Engineer: The target is a TIGR03067 domain-containing protein from Spirochaetia, possibly a single domain of it: MGGGPQSDQETPLVPVPESLEERYLGHWSQGEDSECSISLIIERNDAGELTFRLSGARTAVSGHANATEQWIYLDEVASANFDASAGVLVFRNQGGPDNEPAISECDEKVIVLVPGKR

The starting minibinder is: NHGKPITLEELREALKKLGKSEEAVDKDGNTYTFNRYTFRDSDGNKMMLLIIIINFVDGEEEYLPVVYKPSASLEKVVRRALRKIREAFAR

Predicted complex (target, then binder):
């Protein structure tokens, strides 16, 4: 019924994009227009699992991350939408359990994170 | 189900008036909060972010980010926003 799964025959001769996780790897920080100080580091641990470190001015939390094509979920603490056209994460500060903000000292419910320096 | 979403005309009117924040209510009583932000992408280009928060009458909430260029026409932004809203109602 299907003509087959995705196969090398149907794929153009360009490198297959890295895993869905590769787009999230690295250091992300708030853009110039946010008043909050936010740093998000996404990296793989020694077991190859996707992990995160989220820091604000007074908040630090770390854990495991789960990625989809458009969203990365930071345990049950927060989530962010990846926008490929702009290369940014739209970070949702109140996506955690009981609507508790991940960075409690930040009033902003949404913060755009850009690839940045450590 | 959540009923019918905001109409194209209602959405266009809200986004046409949008400064930093705007609100709308559809016929079923669902509320929409539109918040607009600016940011710079990884290349330093100025970009726009529209956050649409839908508070459904049953108490559920949806959070819909829409990223666009400052040069995007109102109609392009309206079409992108409406598609995301309709997808949220279909969920």

Where do they meet?

Analyst: Binder strands lie against target strands carrying hydrophobic V88, V90, V110 and V112 and polar N81, D83 and R92, beside a loop bearing E32 and D33. All structures and binding effects here are computed, with no experimental test.

Engineer: With R to K at position 40, in strand 2, does the binder become less sticky?

Analyst: No, it is predicted to be about equally sticky. Arginine forms a salt bridge with target E32, while lysine keeps the charge but only grazes it. Arginine stays.

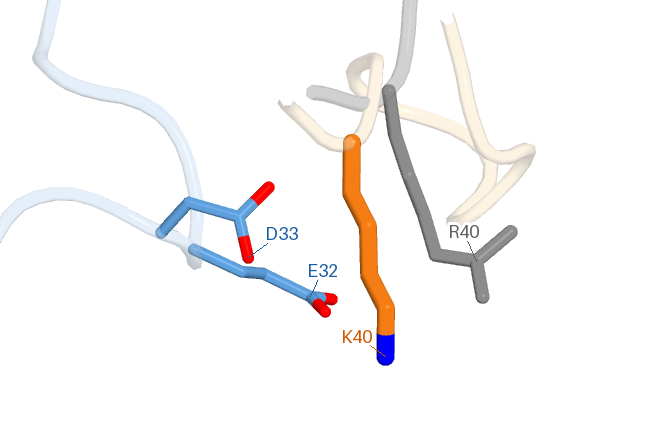
R to K at position 40 near target E32 and D33, with the old side chain gray, the new one orange and target residues blue. Here and below, any dashes link polar atoms that lie close in one sampled model; a bond that most other predictions lack is treated as absent in the text.

Engineer: Would neighboring T to H at position 38 be a step backward?

Analyst: Yes, predicted binding worsens. Threonine hydrogen-bonds to target D33. The bulkier histidine yields no reliable pose, so its contacts are unknown.

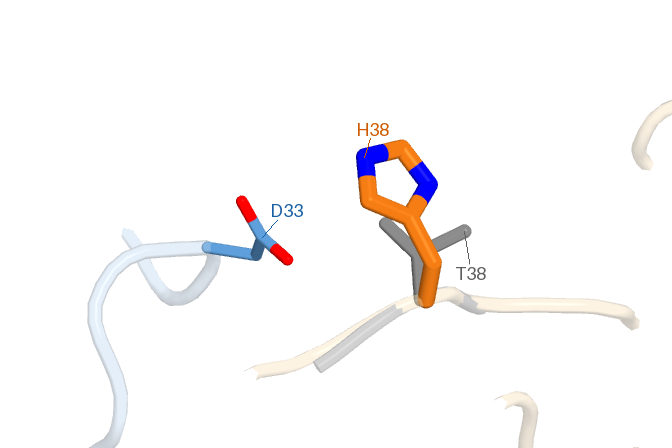
T to H at position 38, overlaid on the earlier pose, with target D33.

Engineer: Following M to P at position 47, how does the binder compare with the running best?

Analyst: It is expected to bind worse. Methionine has no stable target contact, yet proline leaves the pose uncertain, perhaps because its missing backbone NH disrupts strand 3.

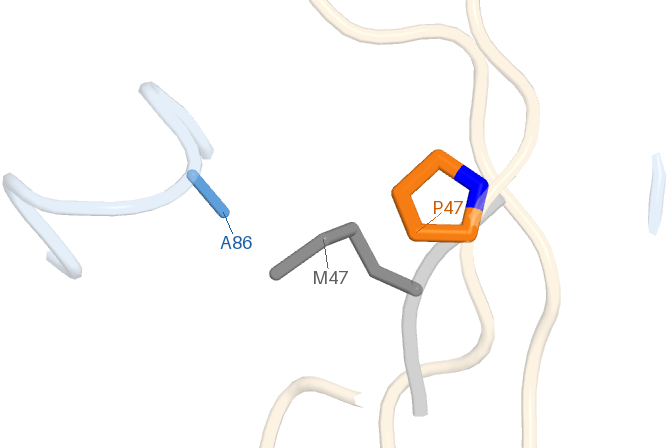
M to P at position 47, with target A86.

Engineer: Does F to Y at position 39, in strand 2, reduce stickiness?

Analyst: Yes, in the prediction. Phenylalanine rests against target V88 and V112, while tyrosine gives no dependable pose. Its hydroxyl may suit that greasy patch poorly.

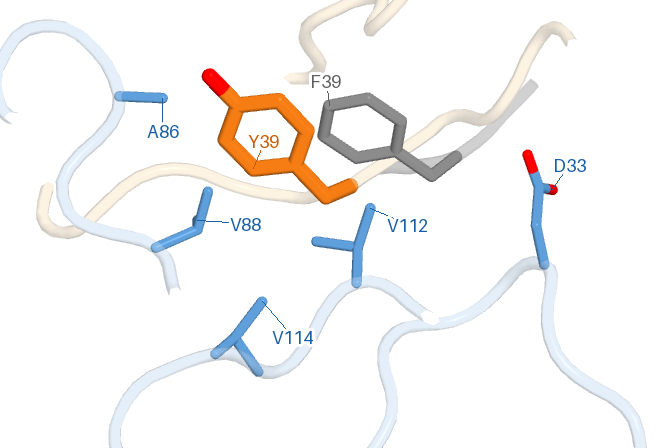
F to Y at position 39, with target D33, A86, V88, V112 and V114.

Engineer: Is E to I at position 61, in strand 4, a setback?

Analyst: Yes, modeled binding weakens. Glutamate makes a salt bridge with target R92, which uncharged isoleucine cannot, and the pose becomes uncertain.

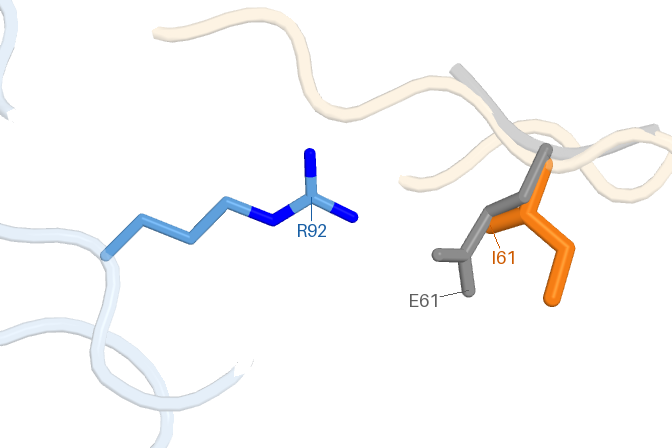
E to I at position 61, overlaid on the earlier pose, with target R92.

Engineer: How does R to K at position 40 together with I to Y at position 51 compare?

Analyst: It is predicted to bind better and becomes the running best. In strand 3, isoleucine touches target V110, while the larger tyrosine also covers V90. Binder K40 bridges to target E32 and makes a backbone hydrogen bond to D33, though binder E61 loses its salt bridge. Lysine alone changes little, so tyrosine probably supplies the gain, at least in this pairing.

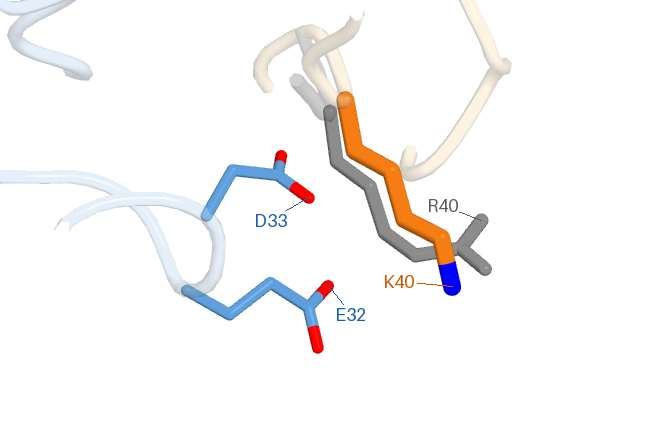
R to K at position 40 in the double substitution, with target E32 and D33.

Engineer: With T to S at position 38, is the binder less sticky?

Analyst: Yes, the model has it less sticky. Serine hydrogen-bonds to target D33, which threonine now only brushes, but binder K40 loses its bond there and binder P65 leaves target W71. Branched threonine may support the strand better than serine or histidine.

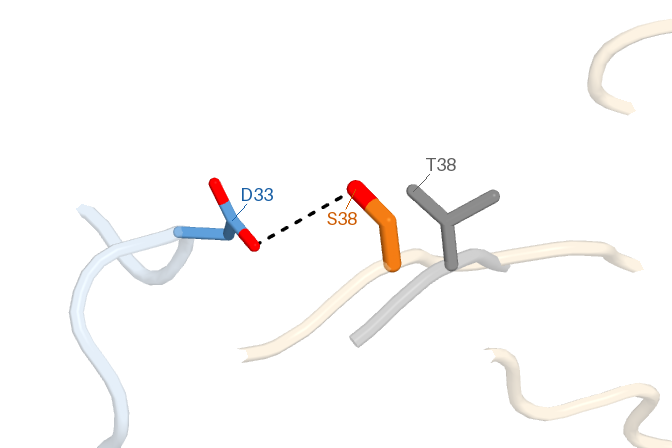
T to S at position 38, with target D33.

Engineer: Would L to F at position 8, in helix 1, be a step backward?

Analyst: More like standing still, by prediction. Neither residue steadily touches the target, and leucine stays.

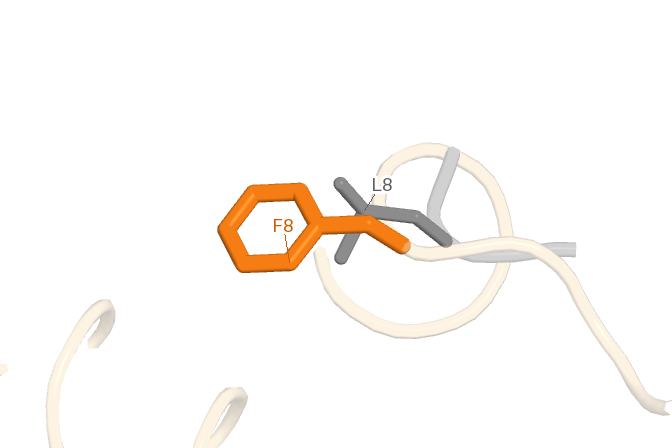
L to F at position 8, with no target residue nearby.

Engineer: How does P to I at position 65, in strand 4, compare?

Analyst: It is expected to bind worse. Proline sits against target W71, N81 and V90, and isoleucine trades W71 for D83 as the pose shifts. Binder Y37 and T38 gain contacts, while K40 and V67 lose some.

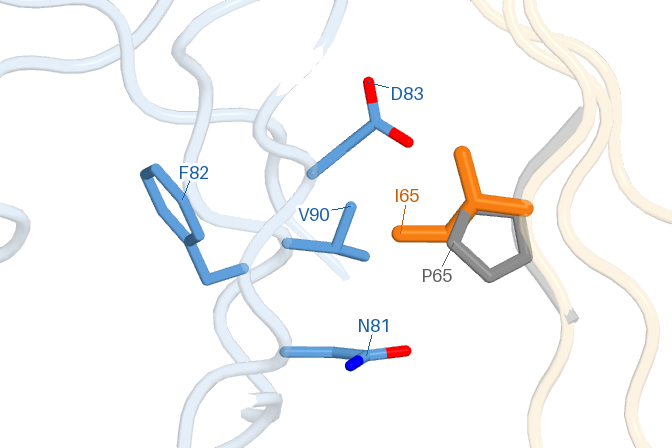
P to I at position 65, with the old binder overlaid on the new pose, near target N81, F82, D83 and V90.

Engineer: Does S to W at position 42, in a loop, cost stickiness?

Analyst: Yes, predicted stickiness falls. Serine skims target P115. Tryptophan reaches S29, V114, P115 and K117 and adds hydrogen bonds to the target backbone. But the pose moves, breaking binder K40's bonds to target E32 and D33 and binder P65's contact with target W71. Those losses may outweigh the local gains.

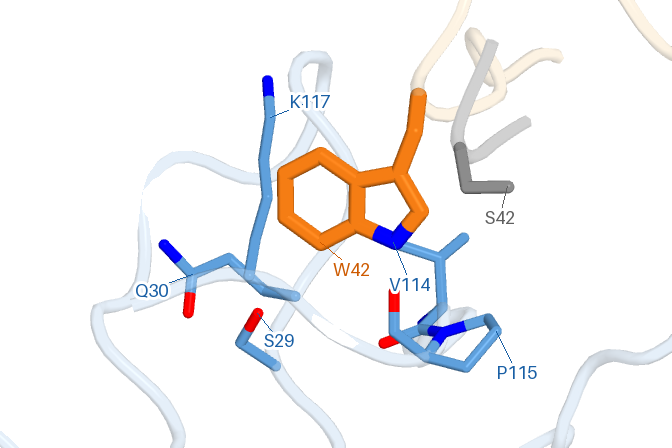
S to W at position 42, with the old binder overlaid on the new pose, near target S29, Q30, V114, P115 and K117.

Engineer: Is F to L at position 39 a backward move?

Analyst: Yes, predicted binding worsens sharply. Phenylalanine covers target A86, V88 and V112, while leucine gives no trustworthy pose. Taken with tyrosine, this suggests the patch needs a broad, wholly nonpolar ring.

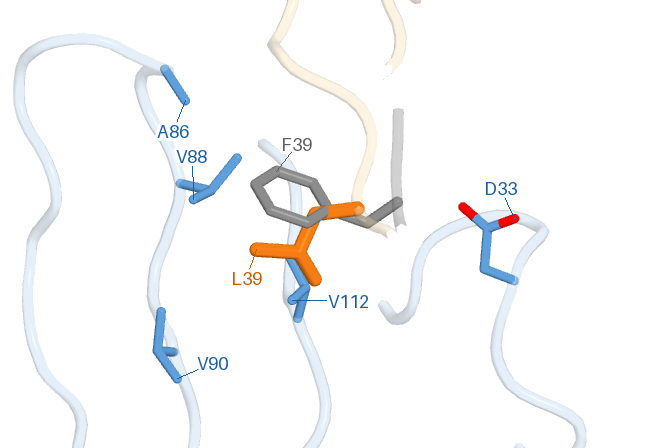
F to L at position 39, overlaid on the earlier pose, with target D33, A86, V88, V90 and V112.

Engineer: Following P to N at position 65, how does binding compare?

Analyst: It is computed to be worse. Asparagine hydrogen-bonds to target N81 and D83 but gives up proline's packing against W71 and V90. In the shifted pose, binder T38 gains a bond to target D33, binder K40 loses its own, and binder V67 leaves target D83.

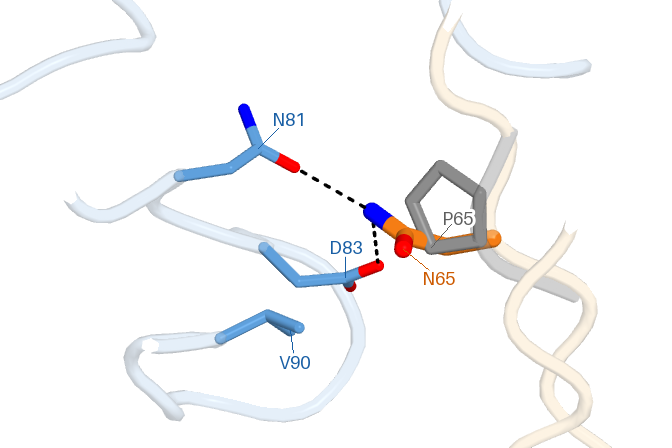
P to N at position 65, with the old binder overlaid on the new pose, near target N81, D83 and V90.

Engineer: With P to L at position 65, is the binder less sticky?

Analyst: Yes, far less in the prediction, with no reliable pose to replace proline's packing. Since polar and hydrophobic replacements both fare worse, proline's compact, rigid ring probably matters.

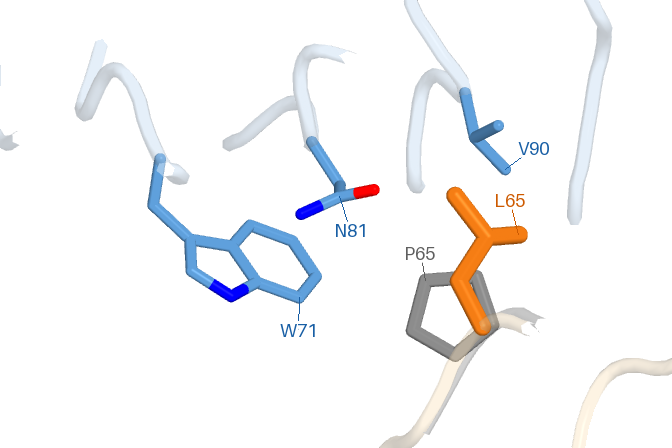
P to L at position 65, overlaid on the earlier pose, with target W71, N81 and V90.

Engineer: Would D to N at position 41, in strand 2, set the binder back?

Analyst: Yes, modeled binding drops steeply. Aspartate hardly touches target A86, yet neutral asparagine leaves the pose unresolved. The contacts don't explain it.

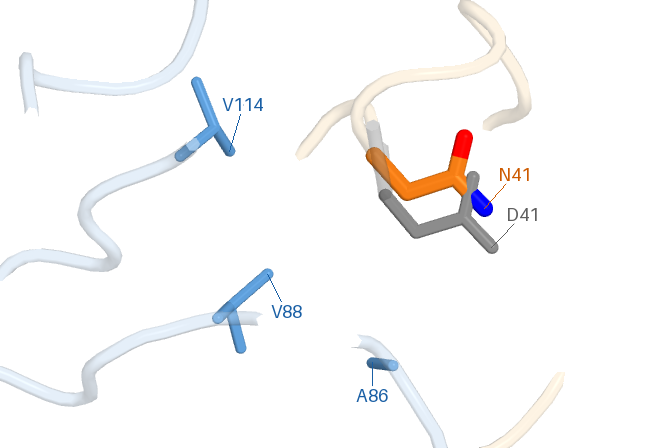
D to N at position 41, with target A86, V88 and V114.

Engineer: How does Y to W at position 63, in strand 4, compare?

Analyst: It is predicted to bind worse. Tyrosine lies against target R92 and hydrogen-bonds to it. Tryptophan touches R92 and W71 but lacks that bond. Binder E61 regains its salt bridge, while binder P65 loses target W71, possibly displaced by the larger ring.

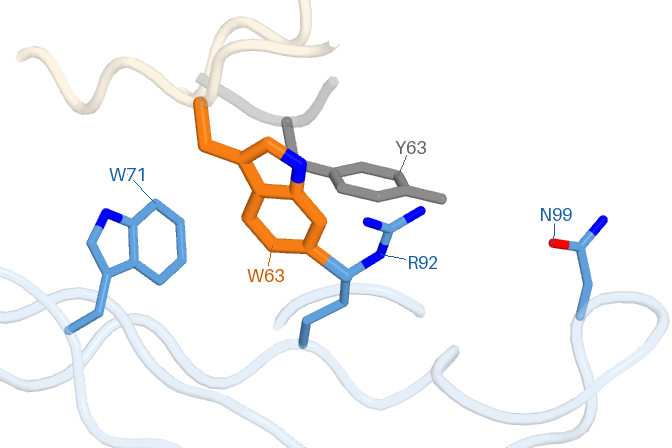
Y to W at position 63, with target W71, R92 and N99.

Engineer: Does K to E at position 76, in helix 2, make the binder less sticky?

Analyst: No, it is predicted to be stickier, and joins the running best. Neither residue holds a target contact, so the interface offers no explanation for this charge reversal's effect.

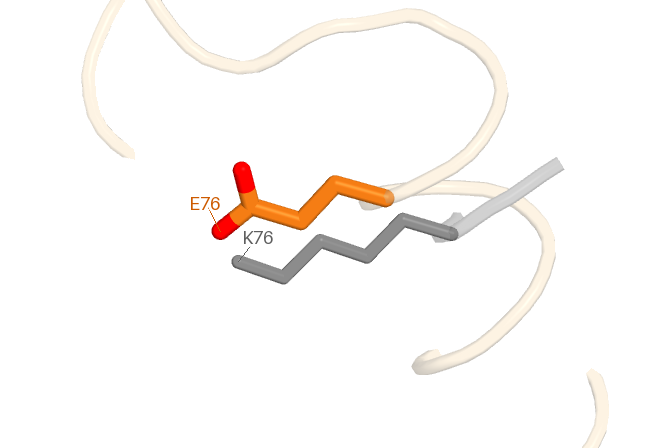
K to E at position 76, with no target residue nearby.

Engineer: Would N to E at position 35, in strand 2, be a step backward?

Analyst: No, a large predicted step forward, and it is kept. Neither residue steadily contacts the target, but the pose shifts. Binder F39 reaches target V114, binder L49 reaches target V112, and binder S42 hydrogen-bonds to the backbone of target P115. Binder K40 and Y63 lose hydrogen bonds, and binder V67 leaves target D83. The benefit seems indirect, perhaps from better seating on the valines.

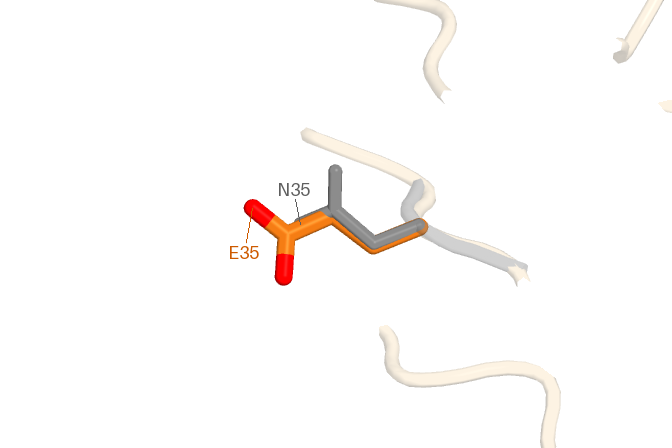
N to E at position 35, with the old binder overlaid on the new pose and no target residue nearby.

Engineer: Following Y to L at position 51, how does the binder compare?

Analyst: It is expected to bind far worse. Tyrosine spans target V90 and V110 and hydrogen-bonds to N81, while leucine keeps only V110. The pose shifts, and binder Y37, F39 and S42 lose contacts, though V67 regains one. Like isoleucine, leucine probably lacks the reach.

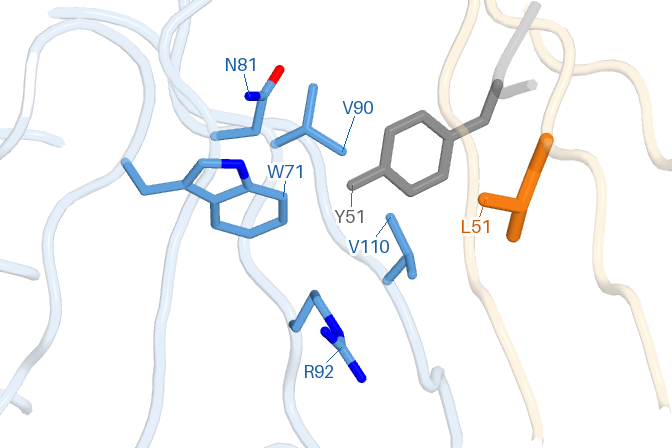
Y to L at position 51, with target W71, N81, V90, R92 and V110.

Engineer: Which design is best overall?

Analyst: The one carrying E35, K40, Y51 and E76, predicted to bind far better than the start, with a confidently modeled interface: NHGKPITLEELREALKKLGKSEEAVDKDGNTYTFERYTFKDSDGNKMMLLYIIINFVDGEEEYLPVVYKPSASLEEVVRRALRKIREAFAR

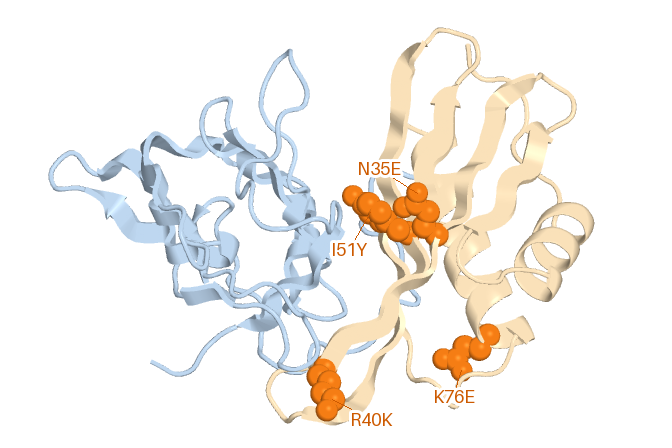
The final complex, with the target pale blue, the binder pale orange and side chains that differ from the start as orange spheres.

Engineer: What does this target want from a binder?

Analyst: The predictions favor nonpolar cover for its valines: binder F39 on V112 and V114, L49 on V90 and V112, Y37 on V110, and Y51 on V90 and V110, with a hydrogen bond to N81. Around these, they favor binder Y63 against target W71 and R92, rigid P65 beside target N81 and D83, and small S42 at the target's P115 backbone. Binder K84 also pairs with target D83, though that position is unvaried.

In the binder, they also favor keeping T38, D41 and E61, and placing glutamate at 35 and 76, away from direct contact. Avoid proline at 47, tryptophan at 42 or 63, leucine at 51, and replacing F39 or P65. Extra local contacts can come with weaker predicted binding when others are lost across the interface.